The target was the ubiquitin-like domain of human transmembrane and ubiquitin-like domain-containing protein 1. Its site spanned a face of beta strands and the adjoining loops, and the binder was a nanobody.

Target sequence: LVLRLKFLNDSEQVARAWPHDTIGSLKRTQFPGREQQVRLIYQGQLLGDDTQTLGSLHLPPNCVLHCHVSTRVG

Starting nanobody: QVQLVESGGALVQPGGSLRLSCAASGRTSSINGMRWYRQAPGKEREWVAYILFRNNVILYEDSVKGRFTISRDDARNTVYLQMNSLKPEDTAVYYCAAIRYTPYGSYKYWGQGTQVTVSS

Backbone model:
């Protein structure tokens, strides 16, 4: 599964992931050390359940996940 | 098919407050969220605050967190940015952008901007 991660500054990066990966494991892999600061949004909806698998979301290949990253605790 | 009009920019002293408005018209039912951006002289435009309408998810850029508040009046198709404890470094043209998401990206609709100047 190929995902396009798009940030608020309009930059993008490509992520490869598997259907058994969870939202939490994706964050840990793509944003090591910052995974608690990342919110992933798909089609305007927050993906707030870190235990949800990517396969359960039925994401089309090359879809965009919008990444909102906070640089502050609290 | 979406038009945005910002208002509320003014000259204020450091420590002061302003409330910006961004009124949307046209095909507003397709809009999923609203962002405020700012562009200071000689700098790139940067995001400031973001609200997703469906989940009411709100995020702020770190330098404004705790001082700025984004909010929405659904009945008037208007989003606000309340700016408190203003500093000279907040001086910029402030733009609102309406966002429509698709599975493969997003569309942005921009306003014309409103000038905020913070100086003693």
């Amino acid at each position: 599964l190929v995902l396009r991660l798009k940030f608020l500054n309009d930059s993008e990066q490509v992520a490869r992931a598997w259907p058994h990966d969870t939202i939490g494991s994706l964050k840990r892999t793509q944003f090591p050390g910052r995974e608690q600061q990342v919110r992933l949004i798909y089609q305007g909806q927050l993906l707030g359940d870190d235990t949800q698998t990517l396969g359960s979301l039925h994401l089309p290949p090359n879809c965009v996940l919008h990444c909102h990253v906070s640089t502050r605790v609290g | 098919q979406v038009q945005l009009v910002e208002s509320g920019g003014a000259l204020v002293q450091p420590g002061g407050s302003l409330r910006l408005s961004c009124a949307a018209s046209g095909r507003t039912s397709s809009i999923n969220g609203m962002r405020w951006y700012r562009q200071a002289p000689g700098k790139e435009r940067e995001w400031v605050a973001y609200i997703l309408f469906r989940n009411n998810v709100i995020l702020y850029e770190d330098s404004v967190k705790g001082r700025f508040t984004i909010s929405r009046d659904d009945a008037r198709n208007t989003v606000y940015l309340q700016m408190n404890s203003l500093k000279p470094e907040d001086t910029a043209v402030y733009y609102c952008a309406a966002i429509r998401y698709t599975p493969y990206g997003s569309y942005k609709y921009w306003g014309q901007g409103t000038q905020v100047t913070v100086s003693s």

Numbering runs sequentially along each chain, not by an antibody scheme. All structures and binding outcomes here were computed, not measured.

At the start, the nanobody's CDR2 loop covered target R39, I41, G44 to L46 and H68. CDR3 reached target Y42, Q43, H66 and the stretch from P60 to V64, while CDR1 and the framework met target L8.

The first design, R54L+N55V+I58Y+P103D, scored below the start. Binder R54, N55 and I58 had hydrogen-bonded to target Q45, L46 and R39, and binder P103 had rested against target Y42 and Q43. The model could not place the new binder reliably, so no single replacement could be blamed.

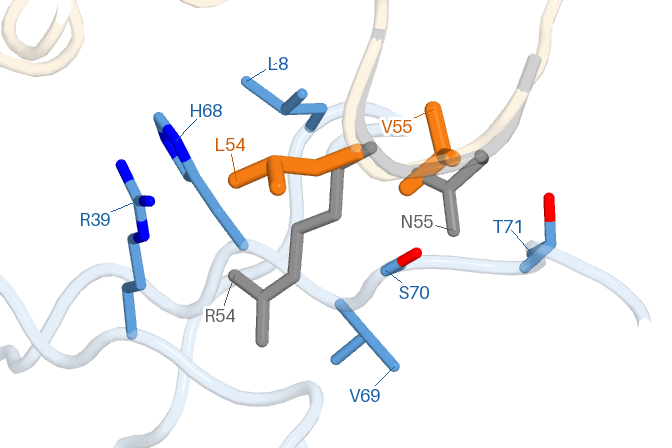
R54L+N55V near target R39 and H68, with the old binder laid onto the new pose (old side chains gray, new orange, target residues blue). Only one of the repeated predictions is pictured each time, with dashes for its possible hydrogen bonds; the text goes by what most predictions agree on, which may be fewer bonds.

R54N alone scored about level with the start and was not kept. A hydrogen bond to target Q45 became a simple contact, while binder K65 gained one to target T71. Arginine appeared dispensable here.

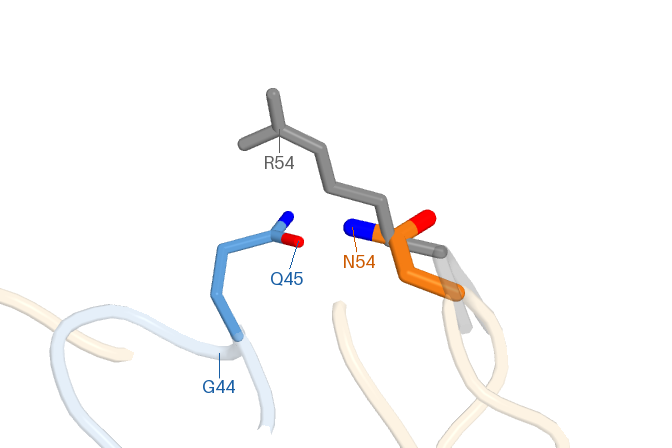
R54N beside target G44 and Q45.

R54N+I58T+P103A+S106D was predicted to strengthen binding and became the working design. The first three replacements preserved their contacts, although neighbouring N55 lost its bond to target L46. In CDR3, serine 106 had only grazed target K6 and H66, whereas aspartate formed a salt bridge with the lysine and a hydrogen bond with the histidine. That plausibly outweighed the like charge of nearby target D10, but S106D was never tested alone.

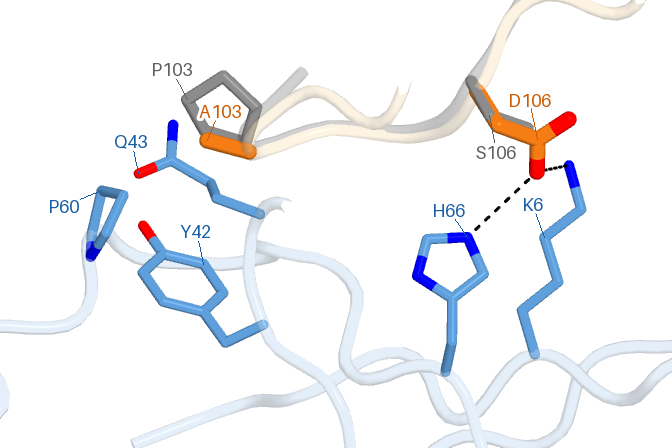
P103A+S106D with target K6, Y42, Q43 and H66.

T102R was inferior to the working design by the score. Both side chains at this CDR3 position merely brushed target Q43. Elsewhere, contacts with target G44 and R39 were lost, suggesting an indirect cost.

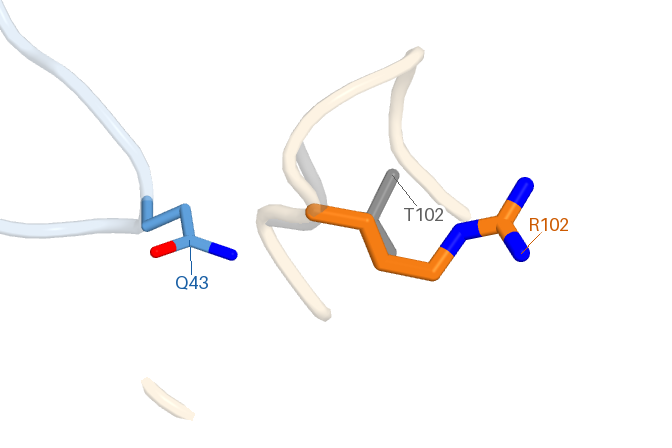
T102R next to target Q43.

Restoring proline with A103P left the score essentially unchanged, and alanine stayed. Either residue lay against target Y42 and Q43 and made a backbone-to-backbone hydrogen bond with target V64, a link that involves no side-chain atoms.

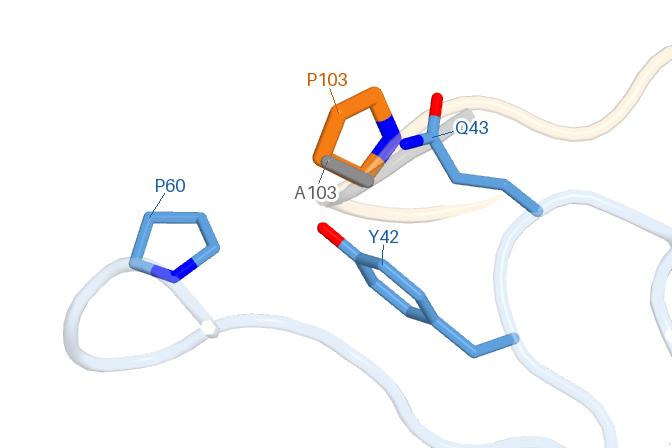
A103P among target Y42, Q43 and P60.

N54K+A103P was about as likely to bind as the working design, by the model, and was set aside. Lysine touched target Q45 where asparagine had hydrogen-bonded, and proline again preserved alanine's contacts. Returning a positive charge to position 54 brought no evident benefit.

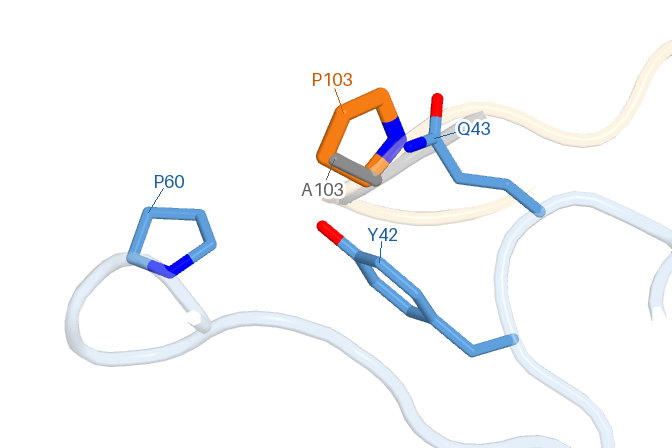
The A103P part of the pair, with target Y42, Q43 and P60.

Y104V+D106L also scored on a par with the working design and was not adopted. Valine kept the backbone bond to target R4 but gave up the ring's contacts with target P60, N62 and C63. Leucine lost the salt bridge to target K6, yet leaned on target H66 and removed a like charge near target D10, which may have compensated.

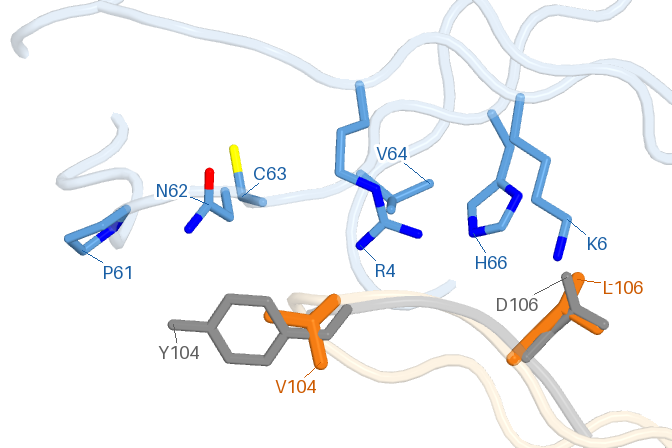
Y104V+D106L with target R4, K6, N62, C63 and H66.

T58P+A103P+G105S+D106S was predicted to weaken binding. It removed the aspartate that paired with target K6, put a rigid proline where the backbone had bonded to target R39, and replaced a flexible CDR3 glycine. Without a dependable model of the complex, these possible costs could not be separated.

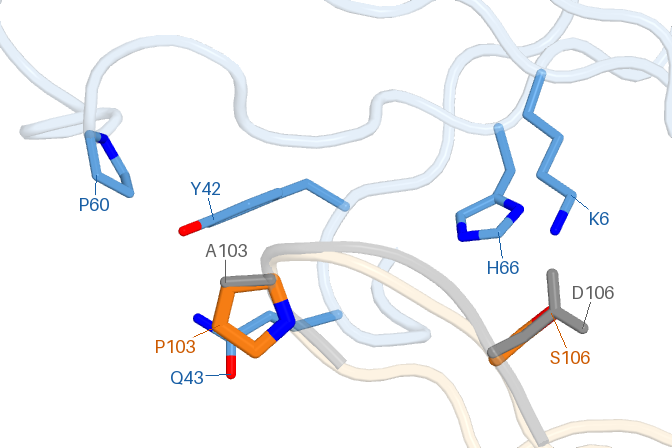
A103P+D106S with target K6, Y42, Q43 and H66.

Y50Q+L52N+N54E+N55V scored below the working design. In CDR2, Y50 and L52 had both covered target I41, and polar amides would be expected to suit that greasy side chain less well. This remained an inference, since the new binder's position was uncertain.

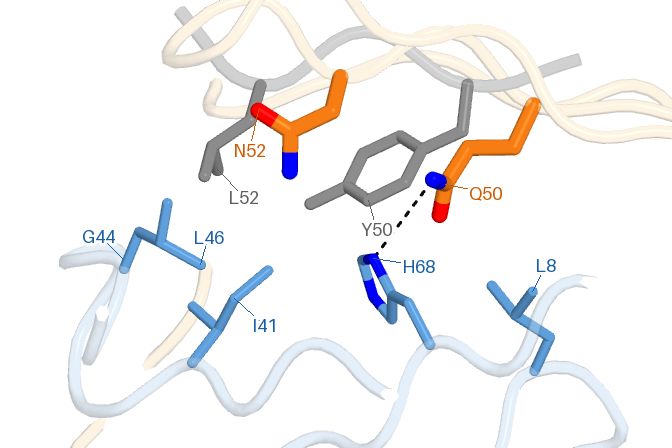
Y50Q+L52N near target I41, G44 and H68.

By the model, R35V+Y50N+A103Y+D106Q was less likely to bind. Binder Y103 added contacts with target P60 and C63, and N50 hydrogen-bonded to target H68. However, the short V35 in CDR1 hardly reached target L8, and neutral Q106 lost the salt bridge to target K6. The losses apparently outweighed the gains.

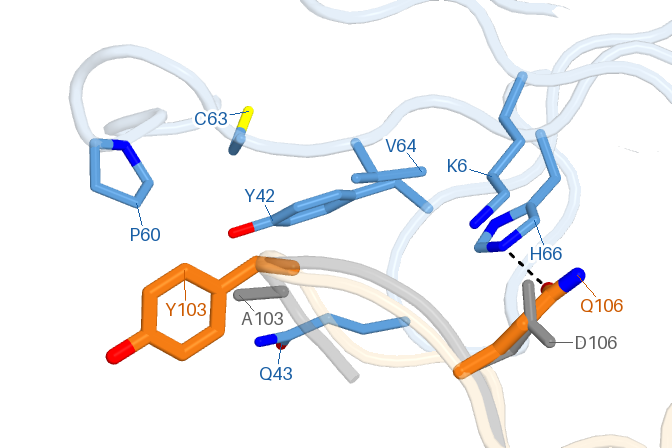
A103Y+D106Q with target K6, Y42, P60, C63 and H66.

T102H scored far below the working design. Threonine had made only glancing contact with target Q43, and the histidine variant could not be positioned reliably, so contacts did not explain the drop. Together with T102R, it suggested that CDR3 needed a small or beta-branched residue here to hold its shape.

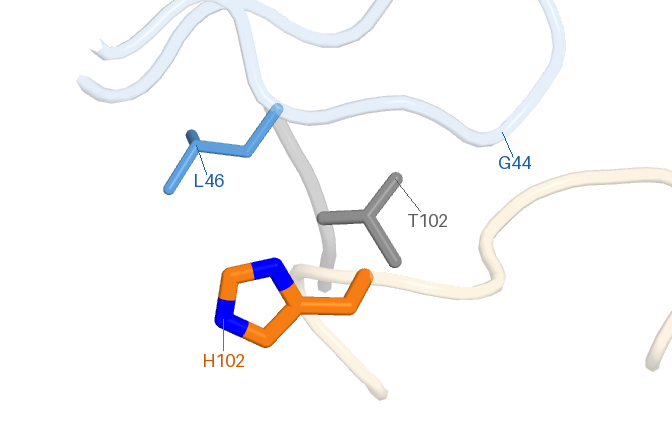
T102H near target G44 and L46, with the old binder laid onto the new pose.

Y50N+V57W+L59Q+K108N made little difference to the score and was not carried forward. Binder N50 still touched target H68, W57 reached target L46, and Q59 added hydrogen bonds to target H68. Meanwhile, N108 gave up lysine's salt bridge to target D10, so gains in CDR2 may have balanced a loss in CDR3.

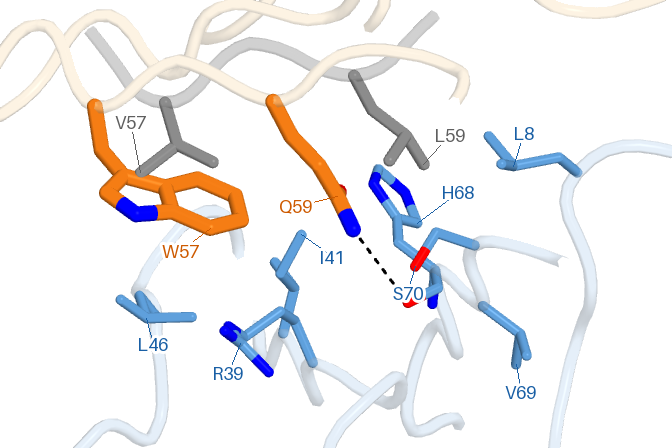
V57W+L59Q with target R39, L46 and H68.

N55T+L59Y+T102L+G105W was far inferior by the score, and gave no trustworthy arrangement of the complex. It replaced T102 again and put tryptophan where glycine had skimmed target V64 and H66. Crowding in CDR3 was plausible, although the CDR2 replacements near target L46 and H68 could also have contributed.

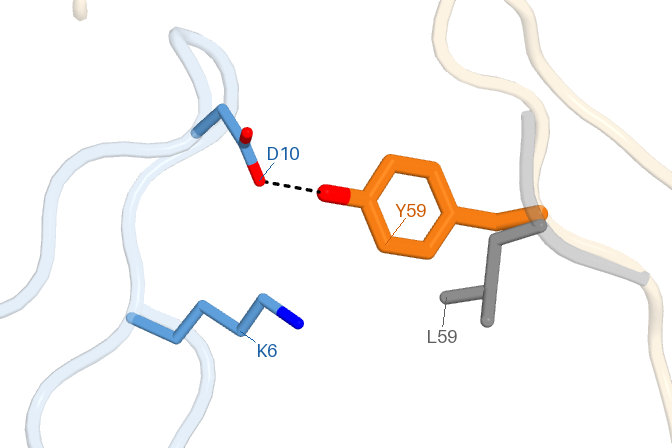
L59Y with target K6 and D10, the old binder laid onto the new pose.

K108H was predicted to weaken binding. This CDR3 lysine had formed a salt bridge with target D10, despite lying near target K6. A shorter, mostly neutral histidine would probably pair less well with the acid, though the new contacts were too uncertain to read.

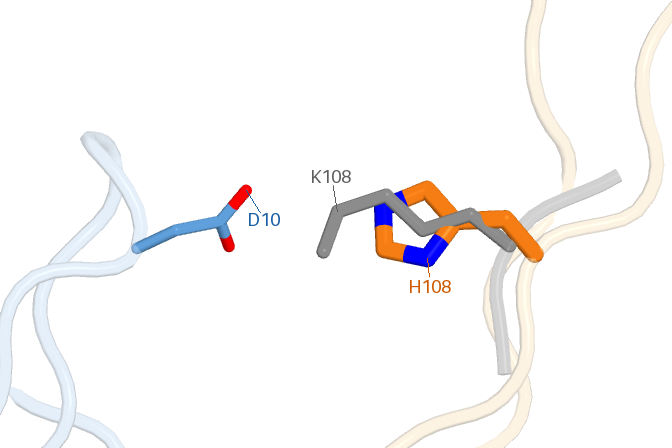
K108H beside target D10.

G33A+V57L scored above the working design and took its place. Position 33 in CDR1 had no consistent target contact before or after, and leucine 57 met target R39 as valine had. Elsewhere, binder Y50 reached target L8 and N54 bonded to the backbone of target L46, while T58 lost its bond to target R39. A subtle reseating may have helped, but neither replacement could be credited alone.

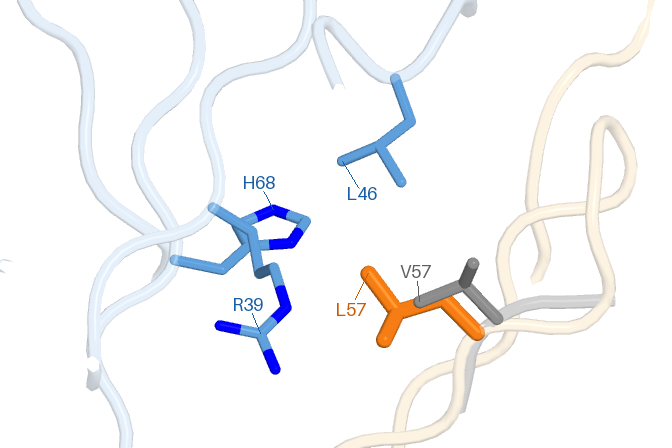
V57L among target R39, L46 and H68.

Y50T was superior by the score and became the new working design. The tyrosine ring had lain against target L8 and H68, whereas the smaller threonine hydrogen-bonded to that histidine. Framework Y37 gained a bond to the backbone of target L8, W47 met target H68, and L57 reached target L46, although contacts with target G44 were lost. Removing bulk seemed to let the neighbours settle against the target.

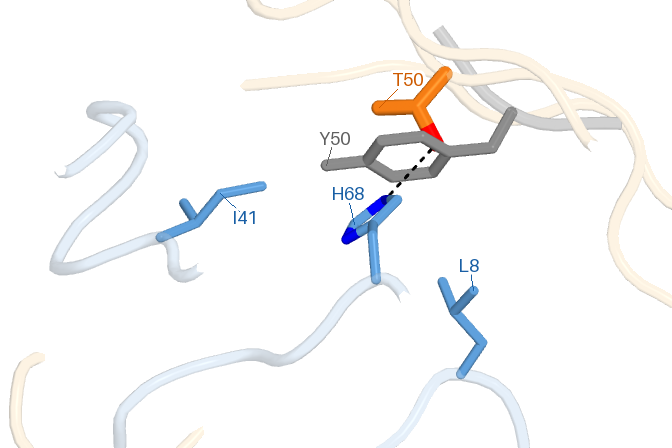
Y50T with target L8, I41 and H68.

With Y104L, predicted binding was about the same, and tyrosine stayed. Leucine retained the backbone bond to target R4 and contact with target C63, but lost target P60 and N62. As with valine earlier, the aromatic ring looked optional.

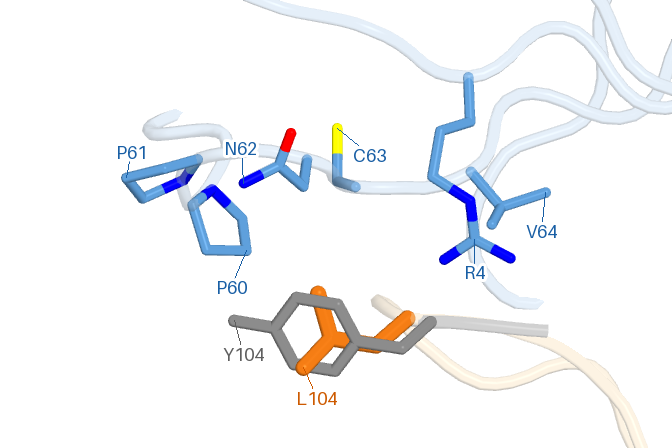
Y104L with target R4, P60, N62 and C63.

T50Y+D106E made the nanobody less likely to bind, by the model. Tyrosine undid the contacts gained with threonine. The longer glutamate lost the salt bridge to target K6 and the hydrogen bond to target H66 while staying near target D10. That looked unfavourable, but the reversal at position 50 could itself have explained the decline.

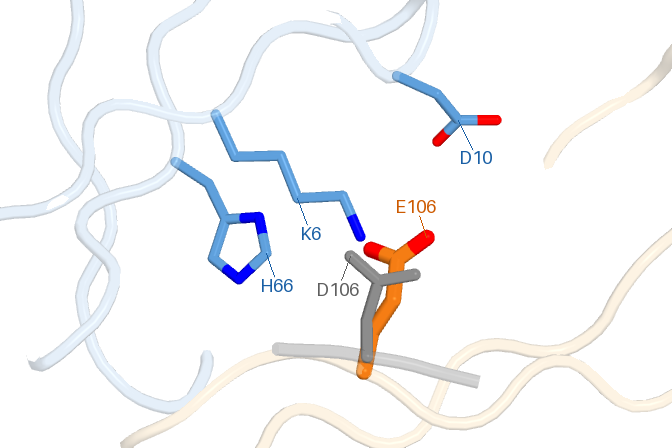
D106E among target K6, D10 and H66.

N54E scored below the working design. Asparagine had by now only skirted target G44 and Q45, while glutamate contacted target Q45 and bonded to the backbone of target L46. Those local gains did not explain the result. The cost may have lain elsewhere, as binder W47 and L59 lost contact with target H68 and R39, respectively.

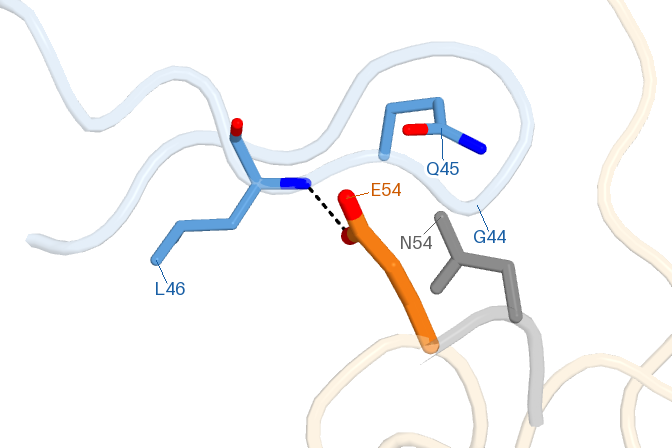
N54E beside target G44, Q45 and L46.

The best design overall was therefore the one reached with Y50T, carrying G33A+Y50T+R54N+V57L+I58T+P103A+S106D. It scored far above the start, and its predicted interface was moderately confident.

Final nanobody: QVQLVESGGALVQPGGSLRLSCAASGRTSSINAMRWYRQAPGKEREWVATILFNNNLTLYEDSVKGRFTISRDDARNTVYLQMNSLKPEDTAVYYCAAIRYTAYGDYKYWGQGTQVTVSS

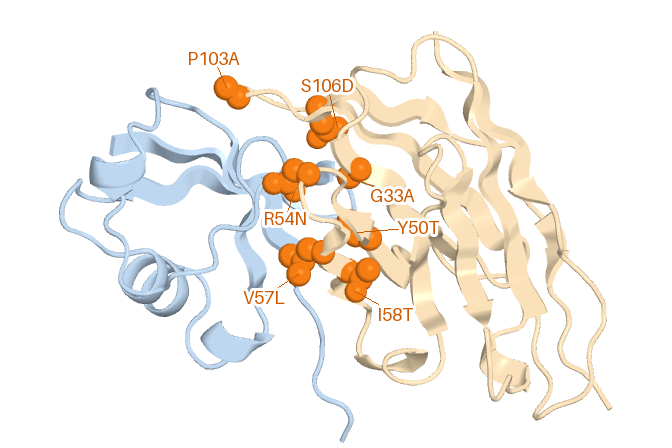
The final complex, with the target pale blue, the binder pale orange and side chains that differ from the start as orange spheres.

For this target, the predictions favoured a small hydrogen-bonding threonine at binder position 50, facing target H68, the only gain isolated to one replacement. Around it, hydrophobic W47, L52 and L57 covered target L8, I41 and L46, while framework Y37, E61 and D62 supplied hydrogen bonds to the target's loops.

In CDR3, Y101 lay across target Q43, G44 and H66, and positions 103 and 104 made backbone bonds to target V64 and R4. Alanine or proline suited 103, and tyrosine or leucine suited 104. Binder D106 and K108 complemented the charges of target K6 and D10, although each was replaced without net cost in one combination.

The predictions argued against enlarging T102, or placing histidine at 108 or glutamate at 54. Replacing G105 or making L52 polar also looked risky, though that evidence came only from designs with several replacements.